Scientist: One leucine on a helix of the target, an archaeal SCP2 domain-containing protein, is surrounded by side chains from the starting nanobody's framework and every CDR.

The target is: MVKYLSTEWAEQAKKKILTELDKAKDLKNMNASLLNVVQNVPPDNKTVYFYFKFVDGNLEELITGSDESIKQKNAEFTITGDYTTFVKISDGTTSSAMALLKGRVKLAGNKMKALTITKPIDTFNACIKKIETEY

The starting nanobody is: QVKLEESGGGLVQAGRSLRLSCAASEHLSNLFLMGWFRQAPGKERESVAVINLYSGSTSYADSVKGRFTISRDNAKKTLYLQMNSLKPEDTAVYYCAALTASEGFKTSWGQGTQVTVSS

Modelled complex:
Amino acid sequence: MVKYLSTEWAEQAKKKILTELDKAKDLKNMNASLLNVVQNVPPDNKTVYFYFKFVDGNLEELITGSDESIKQKNAEFTITGDYTTFVKISDGTTSSAMALLKGRVKLAGNKMKALTITKPIDTFNACIKKIETEY
Amino acid sequence: QVKLEESGGGLVQAGRSLRLSCAASEHLSNLFLMGWFRQAPGKERESVAVINLYSGSTSYADSVKGRFTISRDNAKKTLYLQMNSLKPEDTAVYYCAALTASEGFKTSWGQGTQVTVSS
């Protein structure tokens, strides 16, 4: 098991995406970058960033951490919310769509593009859900 | 801001079915997400089902998966919830919700419709 949002967790996420997902079939040749802003992360209640970028369905970058350089990545989309909400999304207790509609997370970015990438993002989330994760 | 009006609630015997409707004041192509939530007395409002109006992708709470189906009719600007094999535990006020594709990504809520499932 690896700690959620740790460097080890991020490395396992990269590995699963590269080994389990097809760039065209599963990821729809997606071009998108997304910054998850996870607030109130235990034990220090700090903000942790989870950034990823896809180019033509290829994972170009996936990083986690509290470093401000991650925040500066100028992602096309930003999703902000509390740690407990992100845990529920990660372990499958809820979906990101349910959390967004309920107002538990906030989305910033281009609305029309957000509509087009929902399906490959759902596939991405389903893949990383398989990581044996400690919360 | 989109206005939402639920209908189709009522009293129903356990094991039976009910279909809820949610009429939207805008064409559904102007919305990003729509969904159904419910709140039983003394409980927090919980997610039931959500649909991405662009892709058609759906998500369901575990407690309703296999029994409930979310769908829409774009021409009628209406969201549906088909509720099969109803249980007393499904008793709640059901709310329709929508997130617009316009600026602000703010959720609009309906007034709710009561569903009561008797044993």

How do they meet?

Colleague: All structures and binding effects here are computed, not measured. Numbering runs sequentially along each chain, without an antibody scheme. That leucine is target L101, met by binder L33, F37, V50, A97 and T107. Binder F32 and Y54 cover target L115, while binder F105 lies against target L107 and K111.

Scientist: With that as the baseline, what do the binder mutations L33Y and A101R do?

Colleague: Predicted affinity is about the same. In CDR1, Y33 keeps target A97 but gives up L100 and L101. In CDR3, the long R101 reaches target L115, where alanine only grazed K111. Loss and gain may cancel, and the baseline stays.

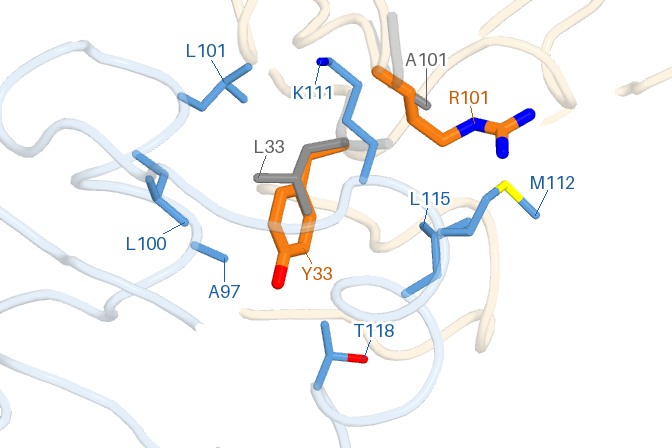
L33Y and A101R near target A97, L101 and L115, with old side chains gray, new ones orange and target residues blue. These views use one predicted model apiece and draw its polar contacts as dashes; the text counts only contacts that most of the models share.

Scientist: What about V50N, N52T and Y54T, in CDR2?

Colleague: Predicted affinity is lower. N50 hydrogen-bonds to target S95 but loses valine's packing on A97 and L101. The bond to target T118 passes from binder position 52 to T54, which misses target T116. Binder A97 and L99 also lose their leucine contacts, so polar bonding seems poor compensation for nonpolar packing.

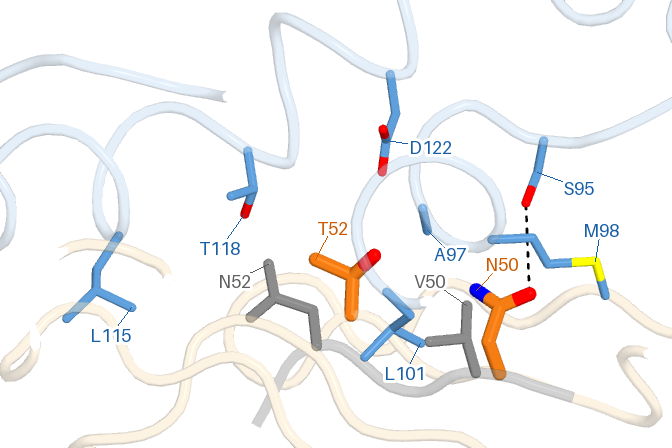
V50N and N52T beside target S95, M98, L101 and T118.

Scientist: And V50M, Y54D and L99R?

Colleague: This candidate has much lower predicted affinity, and no reliable pose. Binder Y54 covered target L115 and T116, and binder L99 lay against target L100. Charges plausibly suit neither spot, and methionine may crowd the valine's place.

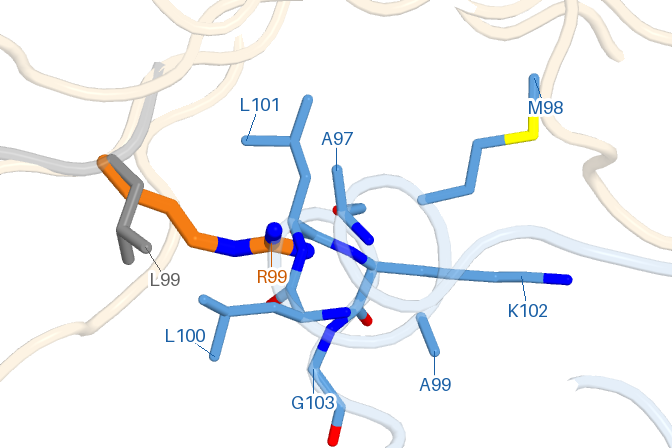
L99R, overlaid on the earlier pose, near target L100 and L101.

Scientist: Suppose we take Y54E, S57K and S102E?

Colleague: Predicted affinity falls sharply, and the binder's placement is uncertain. The serines only brushed the target, S57 at K119 and D122, S102 at K111. Losing the tyrosine's packing is a likelier cause, though it isn't isolated.

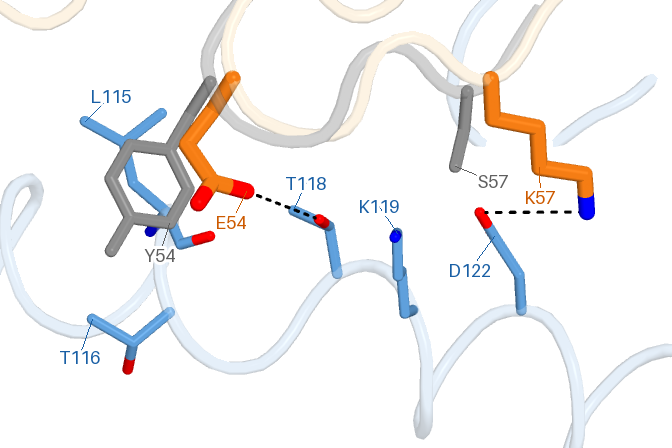
Y54E and S57K near target L115, T116, K119 and D122.

Scientist: How do L33F, E103W and F105Y fare?

Colleague: They give far lower predicted affinity, with no trustworthy arrangement. Binder L33 fitted against target A97, L100 and L101, F105 against target L107 and K111, and E103 was peripheral. All three grow, so crowding is possible.

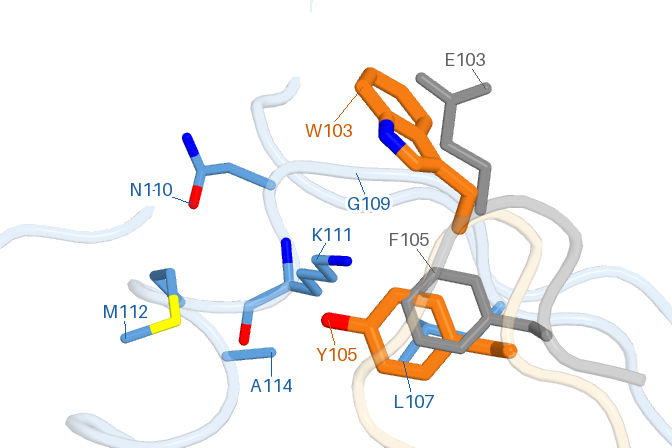
F105Y and E103W near target L107, K111 and A114.

Scientist: What if F105Y comes with L33Y and V50T?

Colleague: Again predicted affinity is much lower, and the pose unresolved. L33Y was tolerated earlier, which points toward the others. Each adds a hydroxyl that may be costly to bury, T50 by target M98 and L101, Y105 by target L107.

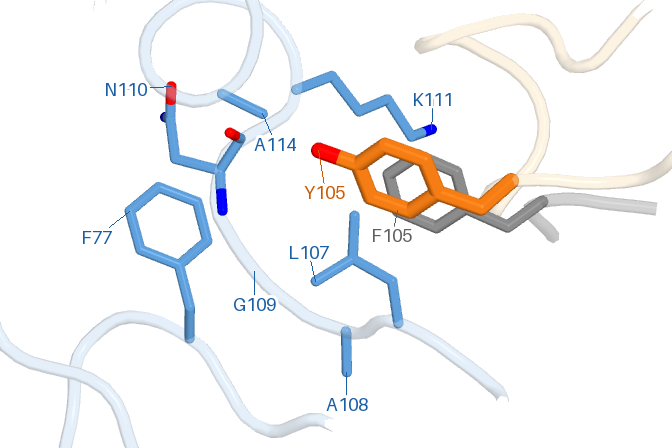
F105Y near target L107, A108 and K111.

Scientist: What happens with N52I, S57D and G104K?

Colleague: A large drop in predicted affinity, without a dependable pose. Isoleucine cannot make binder N52's hydrogen bond to target T118. Lysine replaces a flexible glycine near target K111, and might strain the loop or repel that charge.

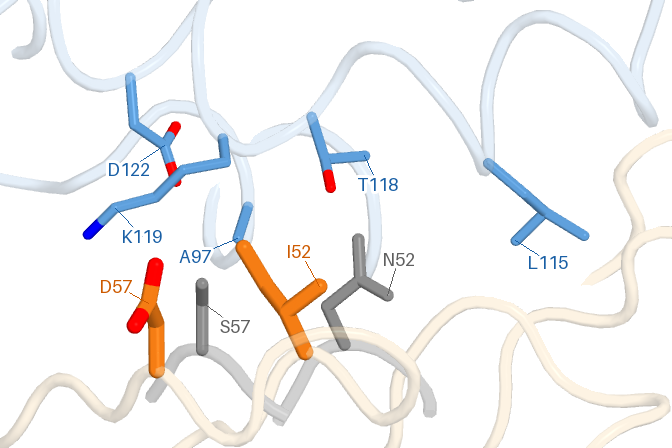
N52I and S57D near target T118, K119 and D122.

Scientist: And Y54V, F105D and T107Y?

Colleague: Predicted affinity is far lower, with no convincing complex. The rings that met target L115 and L107 disappear. So does binder T107, which hydrogen-bonded to the backbone of target L101, a reach that tyrosine is probably too long to copy.

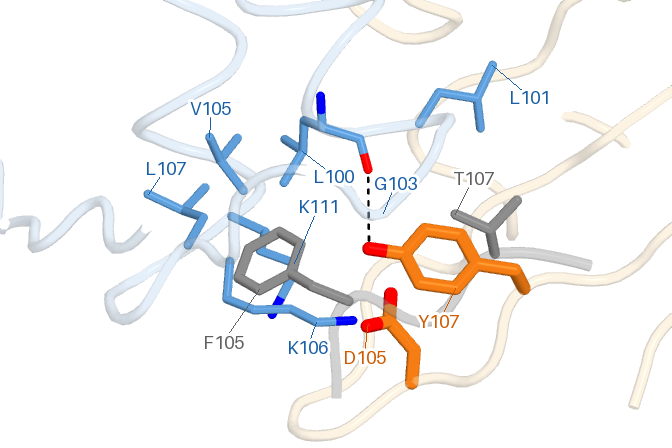
T107Y and F105D near target L101, L107 and K111.

Scientist: What about L31F, F32L and L33Y, in CDR1?

Colleague: Predicted affinity is higher, making this the baseline. F31 now grazes target L115, and L32 keeps the packing there. Y33 meets target A97 and L101 and hydrogen-bonds to D122. Binder F105 spreads onto target A108 and G109, though binder A97 leaves target L101. Since L33Y brought no net gain in another combination, its neighbours may matter.

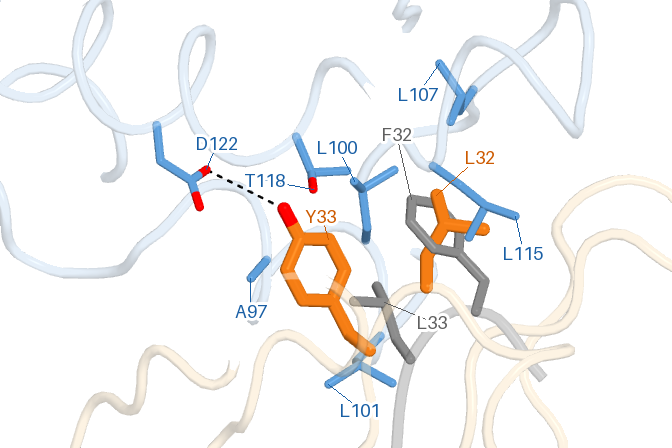
L33Y and F32L near target A97, L101, L115 and D122.

Scientist: From there, L32F, Y54R and F105W?

Colleague: Much lower predicted affinity. F32 and R54 both still meet target L115, but R54 loses T116, and W105 loses target A108 and G109. Tryptophan may fit this strand and loop less closely than phenylalanine.

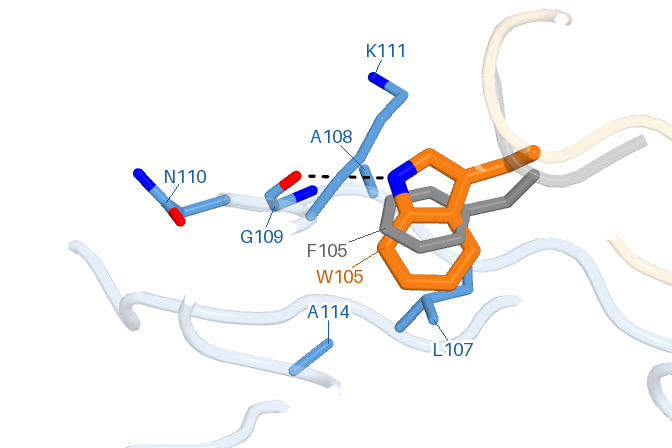
F105W beside target L107, A108, G109 and K111.

Scientist: How about F31L, L99S and F105N?

Colleague: Predicted affinity drops a long way. L31 loses its light touch on target L115, and S99 only skims target L101, where leucine covered L100 too. N105 bonds to the backbone of target L107 but abandons A108, G109, K111 and A114. Binder Y33 gains target L100, yet the lost packing apparently dominates.

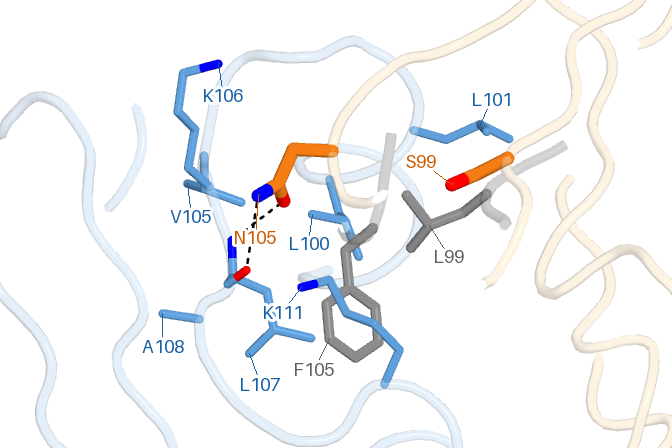
F105N and L99S near target L100, L101 and L107.

Scientist: What do S59T and A101R do?

Colleague: Predicted affinity rises, and both join the baseline. In CDR2, T59, with its extra methyl, rests on target M98, which serine scarcely reached here. R101 hydrogen-bonds to the backbone of target K111 and extends along L115. Binder L32 also gains target A114. Either mutation could be responsible.

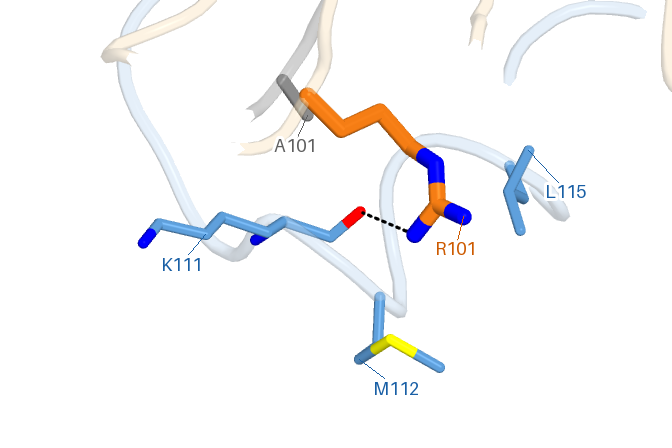
A101R beside target K111, M112 and L115.

Scientist: And G35Y, R101K and T107S?

Colleague: Far lower predicted affinity, with the pose in doubt. Binder G35 sits close to target L101, probably leaving no room for a ring. Lysine may not reproduce arginine's bond to target K111, and serine lacks threonine's methyl for packing on target L101.

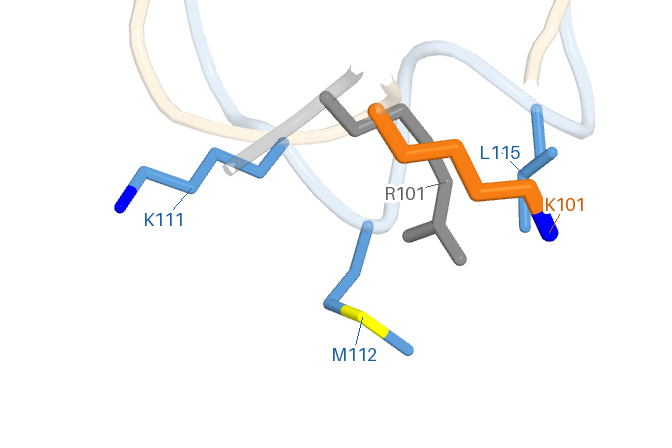
R101K, overlaid on the earlier pose, near target K111 and L115.

Scientist: What of F31L, G35F and S55N?

Colleague: Predicted affinity is much lower here too, and no pose is secure. Binder F31 and S55 only brushed target L115 and K119. Another ring at binder position 35 suggests crowding against target L101, without proving it.

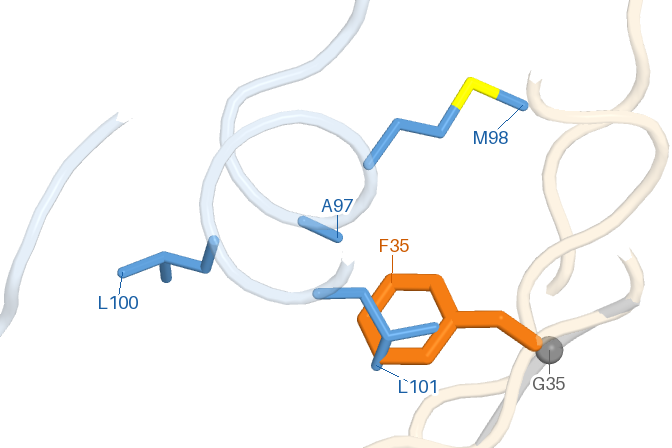
G35F, overlaid on the earlier pose, near target M98 and L101.

Scientist: How do Y33A, N52Y and L99A compare?

Colleague: They lower predicted affinity greatly and leave the placement unclear. The alanines remove side chains that covered target A97, L100 and L101, while a bulky ring replaces the amide bonded to target T118. Any of these could contribute.

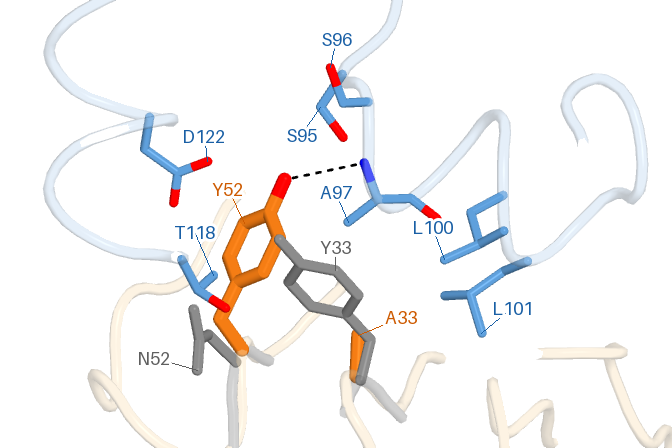
N52Y and Y33A near target A97, L101 and T118.

Scientist: And T100D with E103S?

Colleague: Predicted affinity is essentially unchanged, so the baseline stays. Neither CDR3 position touches the target consistently, before or after, which may explain the tolerance.

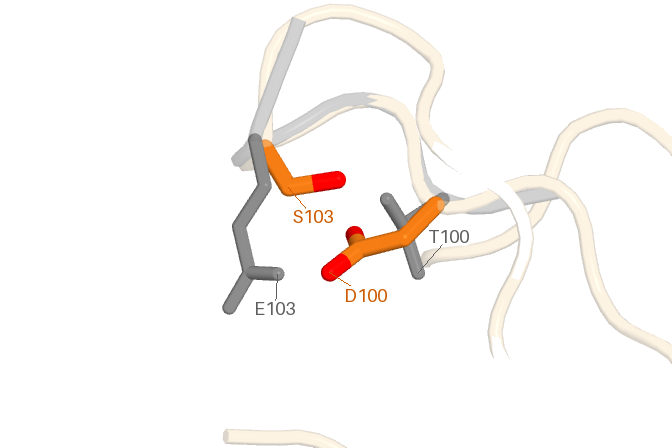
T100D and E103S, with no target residue near enough to draw.

Scientist: What about S55T, S102Y and E103S?

Colleague: This candidate has higher predicted affinity and becomes the baseline. Y102 lies against target K111, which serine hardly touched, and a ring suits lysine's long carbon chain. T55 grazes target T118 instead of K119, while S103 stays clear. Binder L32 loses target A114, and binder Y33 loses target T118. Y102 is a plausible contributor, but isn't tested alone.

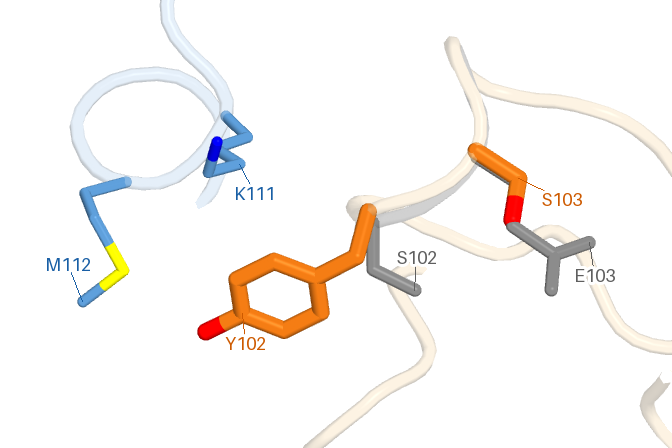
S102Y and E103S near target K111 and M112.

Scientist: Which design is best overall?

Colleague: That one, with a confidently modelled interface and far higher predicted affinity than the start. It carries L31F, F32L, L33Y, S55T, S59T, A101R, S102Y and E103S.

Its sequence is: QVKLEESGGGLVQAGRSLRLSCAASEHLSNFLYMGWFRQAPGKERESVAVINLYTGSTTYADSVKGRFTISRDNAKKTLYLQMNSLKPEDTAVYYCAALTRYSGFKTSWGQGTQVTVSS

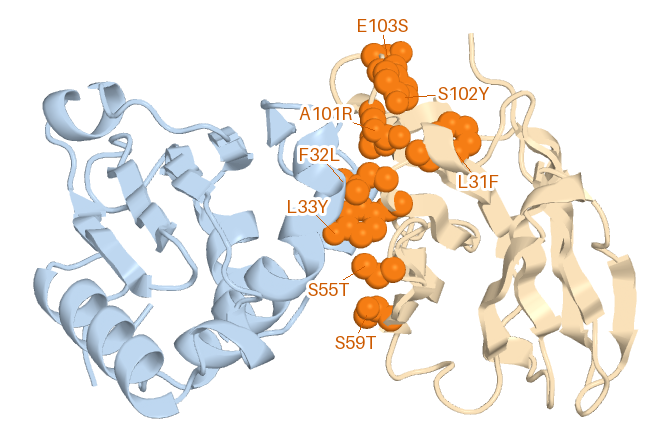
The final complex, with the target pale blue, the binder pale orange and side chains changed from the start as orange spheres.

Scientist: So what does this target want?

Colleague: The predictions favor nonpolar cover with a few well-placed hydrogen bonds. Target M98, L101 and K102 are met by binder F37, V50, T59, T107 and W109, with tiny G35 leaving room. Target L115 takes binder L32, Y54 and R101. Binder F105 spans target L107 through A114, and binder Y102 adds a ring against target K111. Among the polar partners, binder N52 bonds to target T118, while binder R101 and T107 bond to the target's backbone.

They disfavor rings at binder position 35, charged or small residues at 54 and 99, and the replacements tried for V50, N52 and F105. Every candidate combines mutations, so these preferences for individual positions remain inferences.